# A nanobody against a Bacteroidota plasmid stabilization protein

The target is a plasmid stabilization protein from Bacteroidota, or possibly one domain of it. The site is a helix face and the loop that follows it, bordered by a strand.

Target sequence: MAQNTIIWTQTASKQLREVLSFWNKRTHSNRFSNKLLDKIDQRLTLVASFPLEHPQTSLPEVRVAAMNHYSLFYKVKEGRIIIIAFWDNRQDPKKLLDILK

Starting nanobody sequence: QVQLQESGGGLVEAGGSLRLSCLGSGLVSSINLFGWFRQAPGKEREFVASIFTGNGSTNYADSVKGRFTISRDNAKNTVYLQMSSLKPEDTAVYYCAGALYSGSQVWGQGTQVTVSS

In silico complex, binder last:
């Protein structure tokens, strides 16, 4: 049985690119952003392997995989893992609700 | 074929420690990552910790970070979960599981951990 396919929404992709750009500028290097991408890839492999074993949120069908300062919000649909947000956990949670709509 | 068997569960007082073991047999090399999961009565089974077989990278649920440590002994085909500072909320059946490179899962039968106050 093949592993679930990972699909990034346009919103989640933009959030990831913004975070990577921020760290590249701040550190004048891609070292931190590359390490972050490796951590994200590892967590996504875990999510794809065990998609129903991360906590549900209060929003319908939305689960969260927490990664220290960031969280991956996702839905599971018909063999697909849809990443709907990549979120900095230090931001205002009210902004998160607007994105998860 | 690959099989996983947990051991080391039991009754322990709050604040105590316990080490769980997960023995792999058969084609253990087919496993990409090992995980520990737990299920308390009336709750969904939840992720606790994982370790990748390739590079040894670990991941933890926020609820156990800093208290639990996953490790692996390749020579013994065994994955461990060292649990410290145990709380009554950690009471659950603990499962070892593996995700194969093929995308399939393998699960152990579970071991009970009970943390008394």
């Amino acid at each position: 049985m093949a592993q679930n396919t990972i699909i990034w929404t346009q919103t989640a992709s933009k959030q990831l690119r913004e975070v990577l750009s921020f760290w590249n500028k701040r550190t004048h290097s891609n070292r931190f952003s590359n390490k972050l991408l490796d951590k994200i890839d590892q967590r996504l492999t875990l999510v794809a392997s065990f998609p129903l074993e991360h906590p549900q949120t209060s929003l319908p069908e939305v689960r969260v995989a927490a990664m220290n300062h960031y969280s991956l919000f996702y839905k599971v649909k018909e063999g697909r893992i849809i990443i709907i947000a990549f979120w900095d956990n230090r931001q205002d949670p009210k902004k998160l609700l607007d994105i998860l709509k | 074929q690959v099989q996983l068997q947990e051991s080391g569960g039991g009754l322990v007082e709050a604040g105590g420690s316990l080490r769980l073991s997960c023995l792999g047999s058969g084609l253990v090399s087919s496993i990409n990552l090992f995980g520990w999961f737990r299920q308390a009565p009336g709750k969904e089974r939840e992720f606790v910790a994982s370790i990748f077989t390739g590079n040894g990278s670990t991941n933890y649920a926020d609820s156990v970070k800093g208290r639990f440590t996953i490790s692996r002994d390749n020579a013994k085909n065994t994955v461990y979960l060292q649990m410290s500072s145990l709380k009554p909320e950690d009471t659950a059946v603990y499962y070892c599981a593996g995700a194969l490179y093929s995308g399939s899962q393998v699960w152990g039968q579970g071991t009970q951990v009970t943390v008394s106050s």

All structures and binding outcomes here are computed predictions, not measurements. Residues are numbered sequentially along each chain, not by an antibody scheme.

In the starting model, the binder's CDR2 loop meets the target helix at Gln42, Arg43 and Thr45. Binder Leu33, Phe37, Ala97, Ala99, Gln105 and Trp107 gather around target Phe50, while framework residues Glu44 and Arg45 form salt bridges with target Arg63 and Glu53. Each round modifies the best design so far, called the baseline.

## CDR2 and the residues around target Phe50

Round 1 makes N55S in CDR2, where Asn55 only grazes target Gln42. The change is expected to weaken binding greatly, and it is dropped. Ser55 holds no lasting target contact. The shorter side chain may fall out of reach of Gln42, though so faint a contact hardly explains so large a loss.

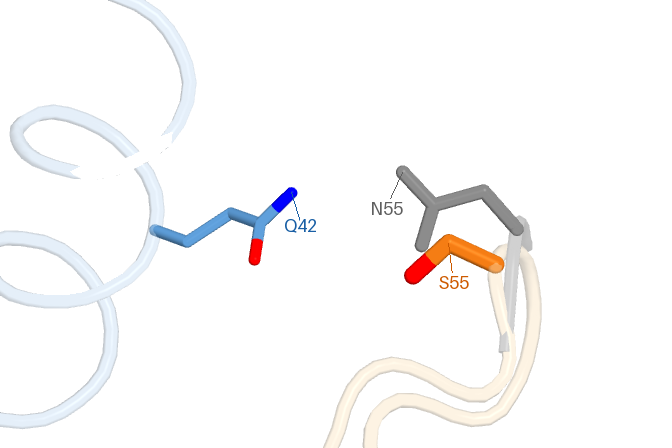
N55S beside target Gln42, with the old side chain in gray, the new one in orange and target residues in blue. Only one of the repeated predictions is pictured each time, with dashes for its possible hydrogen bonds; the description keeps to bonds found in a majority of the models.

Round 2 combines F52L, A97S and G103Q. Binder Phe52 rests against target Gln42 and Thr45, Ala97 meets Phe50, and Gly103 brushes Met1 and Gln3. Following these changes, the binder is predicted to bind far less tightly, so the baseline stands. The variant has no reliable placement on the target. A smaller side chain at 52 or a hydroxyl beside the Phe50 ring could cost packing, but the effects cannot be separated.

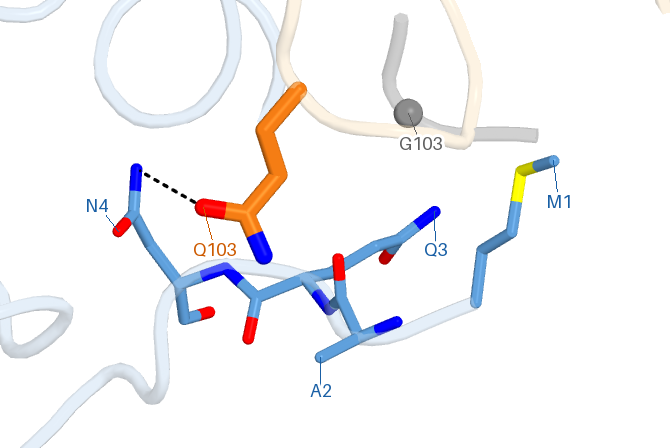
G103Q near target Met1, Ala2, Gln3 and Asn4.

Round 3 makes A99L in CDR3, enlarging an alanine that lies against target Phe50. Against the baseline, the prediction is far worse, and the change is set aside. The model cannot settle on a bound arrangement. Leucine may be hard to accommodate with the rest of this interface as it stands.

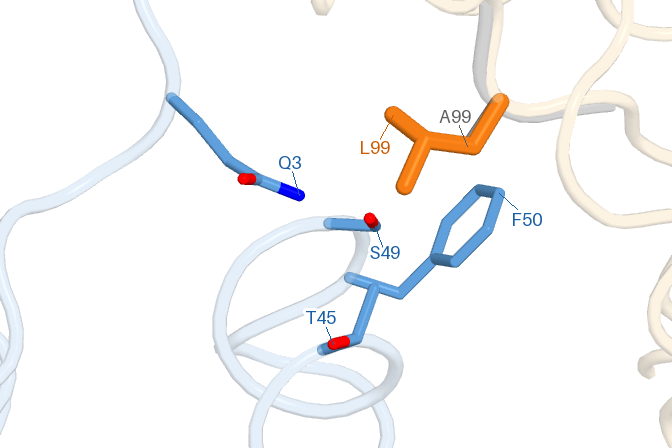
A99L overlaid on the baseline pose, with target Gln3, Thr45, Ser49 and Phe50.

## The helix face around target Gln42

Round 4 pairs N32S in CDR1 with F52T. Binder Asn32 lightly touches target Thr45, and Phe52 covers Gln42 and Thr45. The pair is expected to weaken binding and is not kept. Ser32 just reaches target Gln3, and Thr52 only skims Thr45. Binder Ala99 gains contact with Ser49, but Glu44 loses its bonds to target Gln56 and Arg63, and Phe47 loses its backbone hydrogen bond with Glu53. Removing the broad ring may let the whole binder shift, although N32S could contribute.

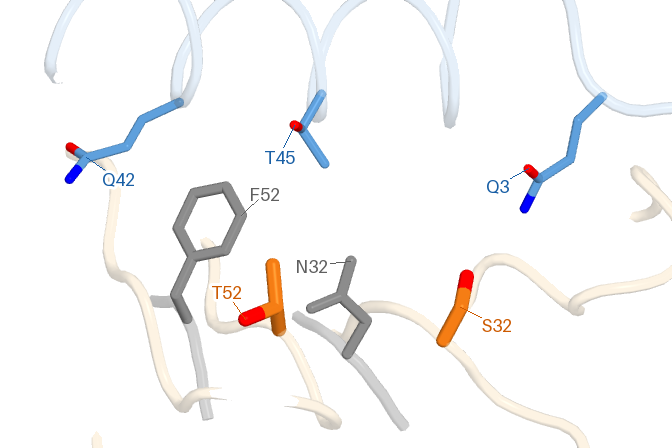
F52T and N32S with target Gln3, Gln42 and Thr45.

Round 5 makes S50Y and N59Q in CDR2. Binder Ser50 is at the edge of contact with target Leu46, and Asn59 hydrogen-bonds to Arg43. With both changes, the binder is predicted to bind less tightly, and the baseline stays. Tyr50 packs against target Gln42 and Leu46 and bonds to the Gln42 backbone. Gln59 hydrogen-bonds to Gln42, Arg43 and the Lys39 backbone. These richer contacts do not explain the result; burying polar groups may cost more than the new bonds return.

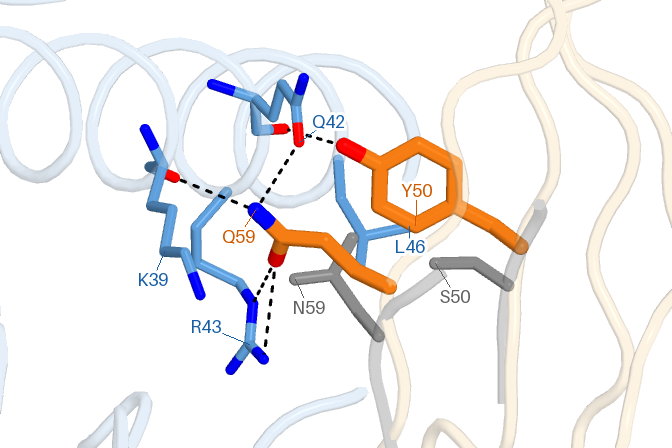
N59Q and S50Y with target Lys39, Gln42, Arg43 and Leu46.

## The end of the helix and target Phe50

Round 6 combines L33V, A97P and A99G. All three original residues touch target Phe50, and Leu33 also meets Leu46. The computed result is far worse than the baseline, and the set is discarded. No dependable complex emerges. Valine and glycine remove nonpolar surface, while proline and glycine may disturb the base of CDR3, so several causes are plausible.

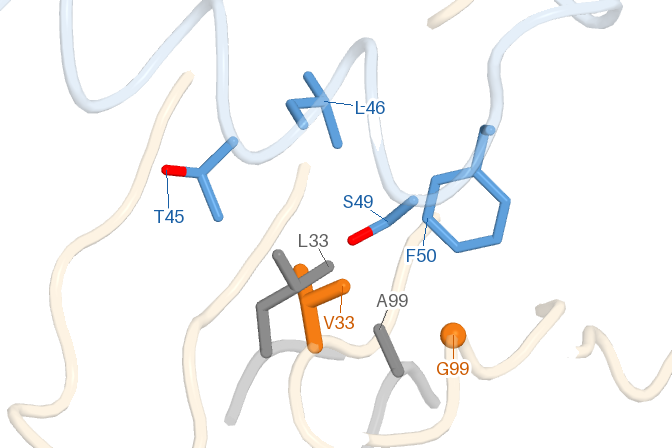
L33V and A99G with target Thr45, Leu46, Ser49 and Phe50.

Round 7 makes F52Y, S104I and Q105R. Binder Phe52 lies on target Gln42 and Thr45, Ser104 grazes Met1, and Gln105 touches Phe50 while hydrogen-bonding to the Ser49 backbone. These changes are expected to weaken binding sharply, and none is carried forward. The binder's position becomes uncertain. The added hydroxyl at 52 or the lost amide at 105 might be responsible, but neither is tested alone.

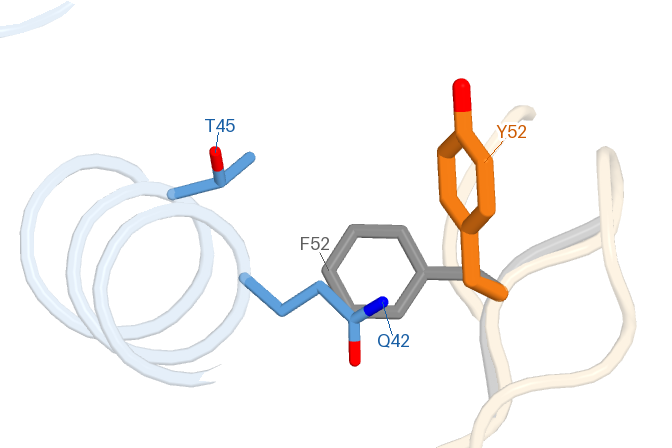
F52Y overlaid on the baseline pose, with target Gln42 and Thr45.

Round 8 makes N32K, replacing the CDR1 asparagine that brushes target Thr45. Following this change, the binder is predicted to bind more tightly, and it becomes the baseline. Lys32 makes only glancing contacts with target Gln3, Thr45 and Ser49. A long, flexible side chain may suit this rim, where its charge can stay in water, but the contacts offer little explanation.

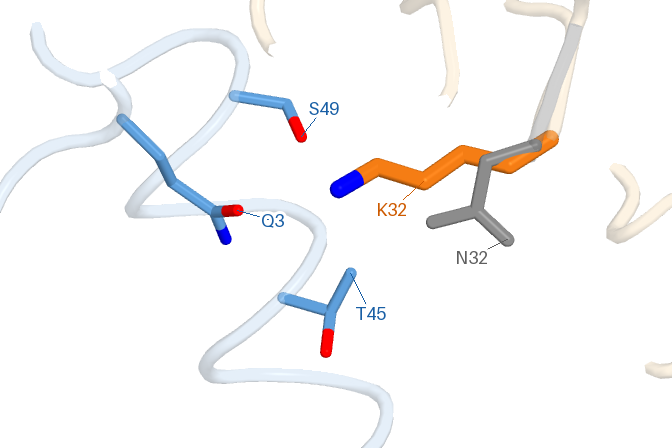
N32K with target Gln3, Thr45 and Ser49.

## The helix from target Lys39 to Leu46

Round 9 pairs N59F with A99L. In the baseline, binder Asn59 packs against and hydrogen-bonds to target Arg43, and Ala99 touches Phe50. Relative to that design, the prediction is better, and both changes are kept.

Phe59 spreads across target Lys39, Gln42, Arg43 and Leu46, and Leu99 rests on Ser49. Binder Arg45 and Phe47 gain packing against target Glu53, as does Ser50 against Leu46. Meanwhile, binder Leu33 and Ala97 leave Phe50, and Glu44 stops packing against Gln56. The ring probably suits the nonpolar surface formed by Leu46 and the carbon stems of its polar neighbors. Since A99L alone fares badly in round 3, Phe59 may outweigh or accommodate it, though Lys32 is now present too.

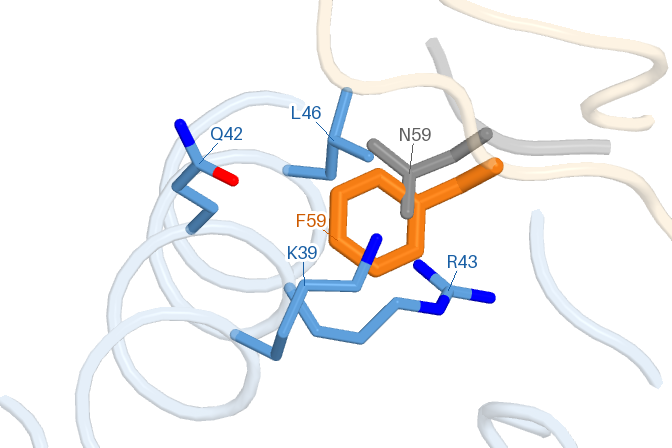
N59F with target Lys39, Gln42, Arg43 and Leu46.

Round 10 combines F34Y, S57R and S104M. Binder Phe34 has no stable target contact, Ser57 hydrogen-bonds to target Gln42, and Ser104 skims Met1. The set is expected to improve binding, and all three enter the baseline. Arg57 keeps the hydrogen bond and lies along target Lys39 and Gln42, while Tyr34 and Met104 make no persistent contact. Arginine's longer reach is the most visible explanation, but indirect effects of the other two remain possible.

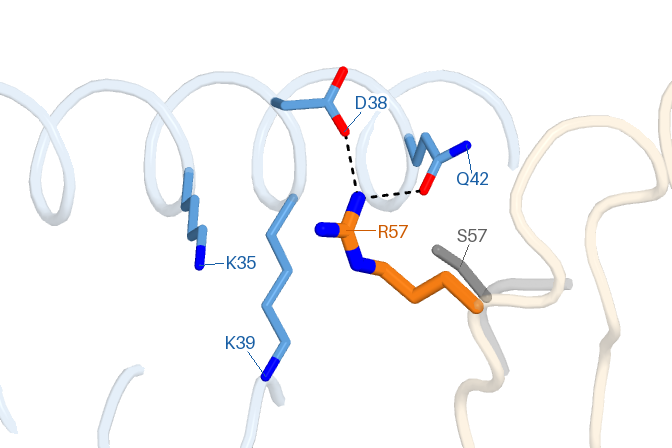
S57R with target Lys35, Asp38, Lys39 and Gln42.

Round 11 makes R57E and F59W. Both original residues touch target Lys39 and Gln42, with Arg57 bonding to Gln42 and Phe59 extending to Arg43 and Leu46. After these changes, the binder is predicted to bind far less tightly, so neither is kept. Glu57 forms a salt bridge with Lys39, Trp59 additionally reaches target Met67, and both hydrogen-bond to Gln42. Binder Asn55, however, loses the hydrogen bond it makes to Gln42 in the baseline. Rearranged bonding around that glutamine may outweigh the attractive charge pair.

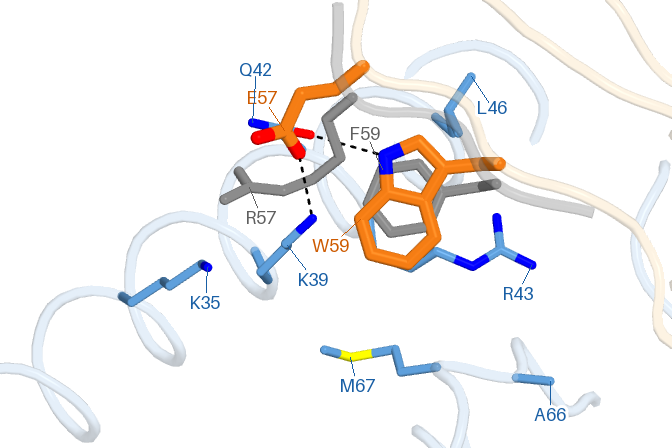
F59W and R57E with target Lys35, Lys39, Gln42, Arg43, Leu46, Ala66 and Met67.

Round 12 makes S50R, at a serine that sits against target Leu46. The computed comparison with the baseline is far worse, and serine stays. No trustworthy pose is found. Arginine probably brings too much bulk here, along with a positive charge near nonpolar Leu46 and target Arg43.

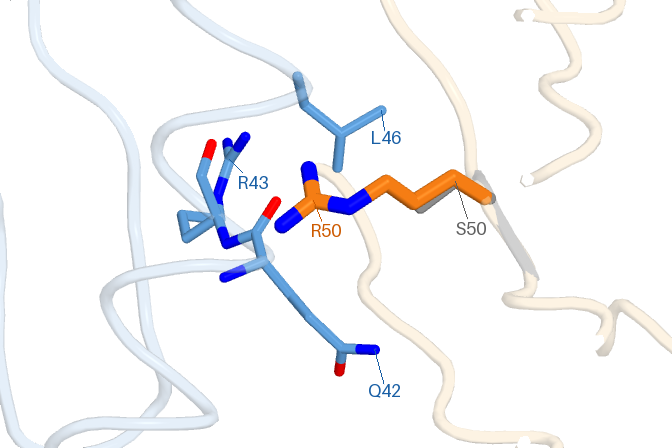
S50R overlaid on the baseline pose, with target Gln42, Arg43 and Leu46.

Round 13 pairs F59L with S102T. Binder Phe59 spans target Lys39, Gln42, Arg43 and Leu46, whereas Ser102 has no regular partner on the target. The pair is expected to weaken binding greatly and is dropped. Leu59 retains only Gln42 and Leu46, and Thr102 stays unengaged. The backbone of binder Tyr60 gains a hydrogen bond to Arg43, but binder Phe47, Phe52 and Asn55 lose their respective interactions with His54, Leu46 and Gln42. Leucine likely covers too little of the helix, though S102T cannot be excluded.

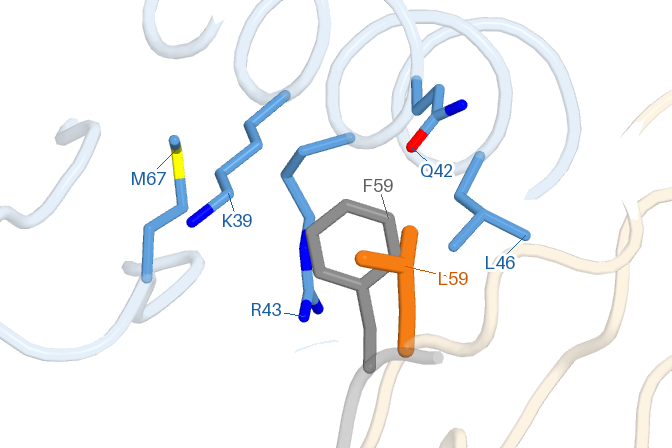
F59L with target Lys39, Gln42, Arg43, Leu46 and Met67.

## Target Leu46 and its neighbors

Round 14 makes L33T and L99M. Binder Leu33 contacts target Leu46, and Leu99 contacts Ser49. Following these changes, the binder is predicted to hold the target far less tightly, and both leucines stay. The model gives no clear docking position. A short, polar threonine may be a poor partner for Leu46, but methionine's share of the loss is unknown.

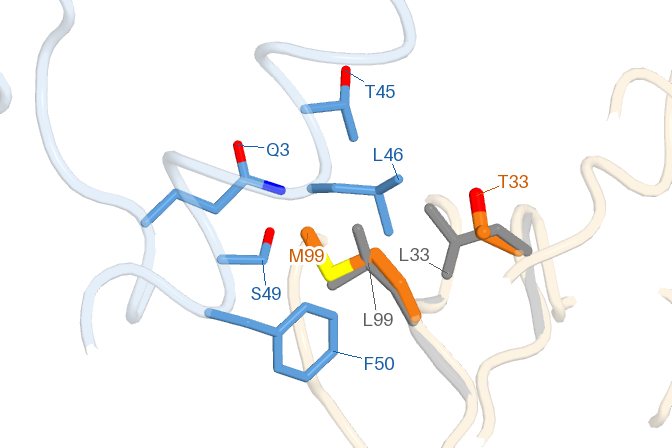
L99M and L33T overlaid on the baseline pose, with target Gln3, Thr45, Leu46, Ser49 and Phe50.

Round 15 makes S50Y alone, replacing the serine against target Leu46. Set against the baseline, the prediction is far worse, and the change is discarded. Unlike in round 5, the variant cannot be placed with confidence. Tyrosine may compete with binder Phe59 for the same stretch of helix. Taken with S50R, this suggests that position 50 is best left small.

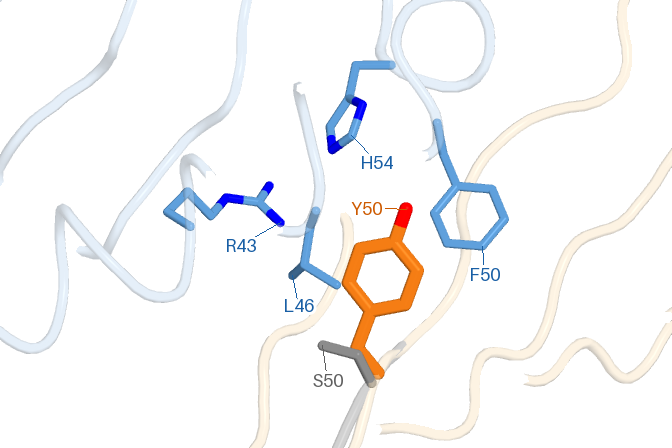
S50Y with target Arg43, Leu46, Phe50 and His54.

Round 16 combines F52L, N55D and Q105S. Binder Phe52 covers target Gln42, Thr45 and Leu46, Asn55 hydrogen-bonds to Gln42, and Gln105 engages Phe50 and the Ser49 backbone. The combination is expected to weaken binding severely, so the baseline holds. The bound arrangement is too uncertain to read. Losing a ring and two amides could undermine both packing and hydrogen bonding, with no single change isolated.

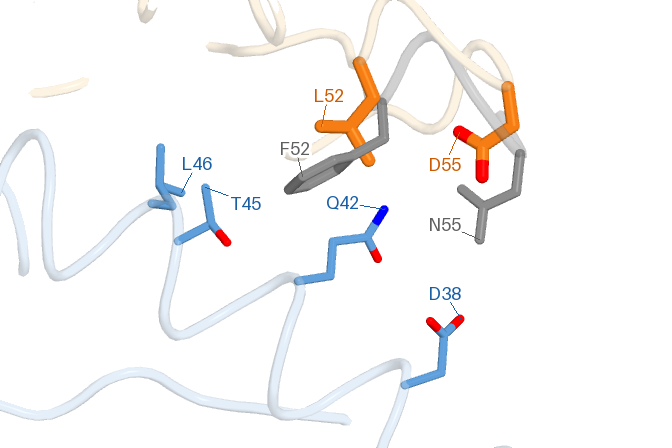
F52L and N55D with target Asp38, Gln42, Thr45 and Leu46.

## The whole interface

The best design comes from round 10 and carries N32K, F34Y, S57R, N59F, A99L and S104M. It is predicted to bind far better than the starting nanobody, and its interface is modelled with confidence.

Final sequence: QVQLQESGGGLVEAGGSLRLSCLGSGLVSSIKLYGWFRQAPGKEREFVASIFTGNGRTFYADSVKGRFTISRDNAKNTVYLQMSSLKPEDTAVYYCAGLLYSGMQVWGQGTQVTVSS

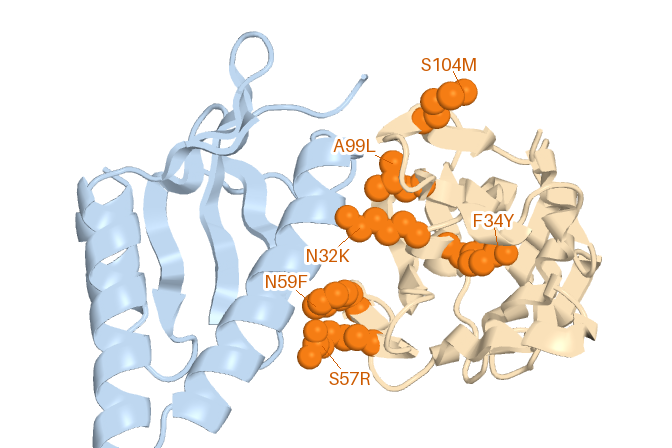
The final complex, with the target in pale blue, the binder in pale orange and side chains that differ from the start as orange spheres.

Along the target helix, the predictions favor broad nonpolar cover: phenylalanine at binder positions 52 and 59, leucine at 33, and a small serine at 50 against target Leu46. They favor Asn55 and Arg57 as hydrogen-bond partners for target Gln42, and lysine at rim position 32. Leucine at 99 depends on context. Many of these preferences come from grouped changes, and only positions 32, 50, 55 and 99 are tested singly.

Target Phe50 is held by binder Phe37, Gln105 and Trp107. Binder Glu44 and Arg45 supply opposite charges to target Arg63 and Glu53, Phe47 bonds to the Glu53 backbone, and Lys65 bonds to Asn68. The framework residues are never varied, so their importance is inferred from the modelled contacts.

The predictions disfavor bulk at 50, serine at 55, and combinations that replace Phe52, Phe59, Leu33 or Gln105. Extra hydrogen bonds or a new salt bridge do not by themselves make a better predicted binder for this target.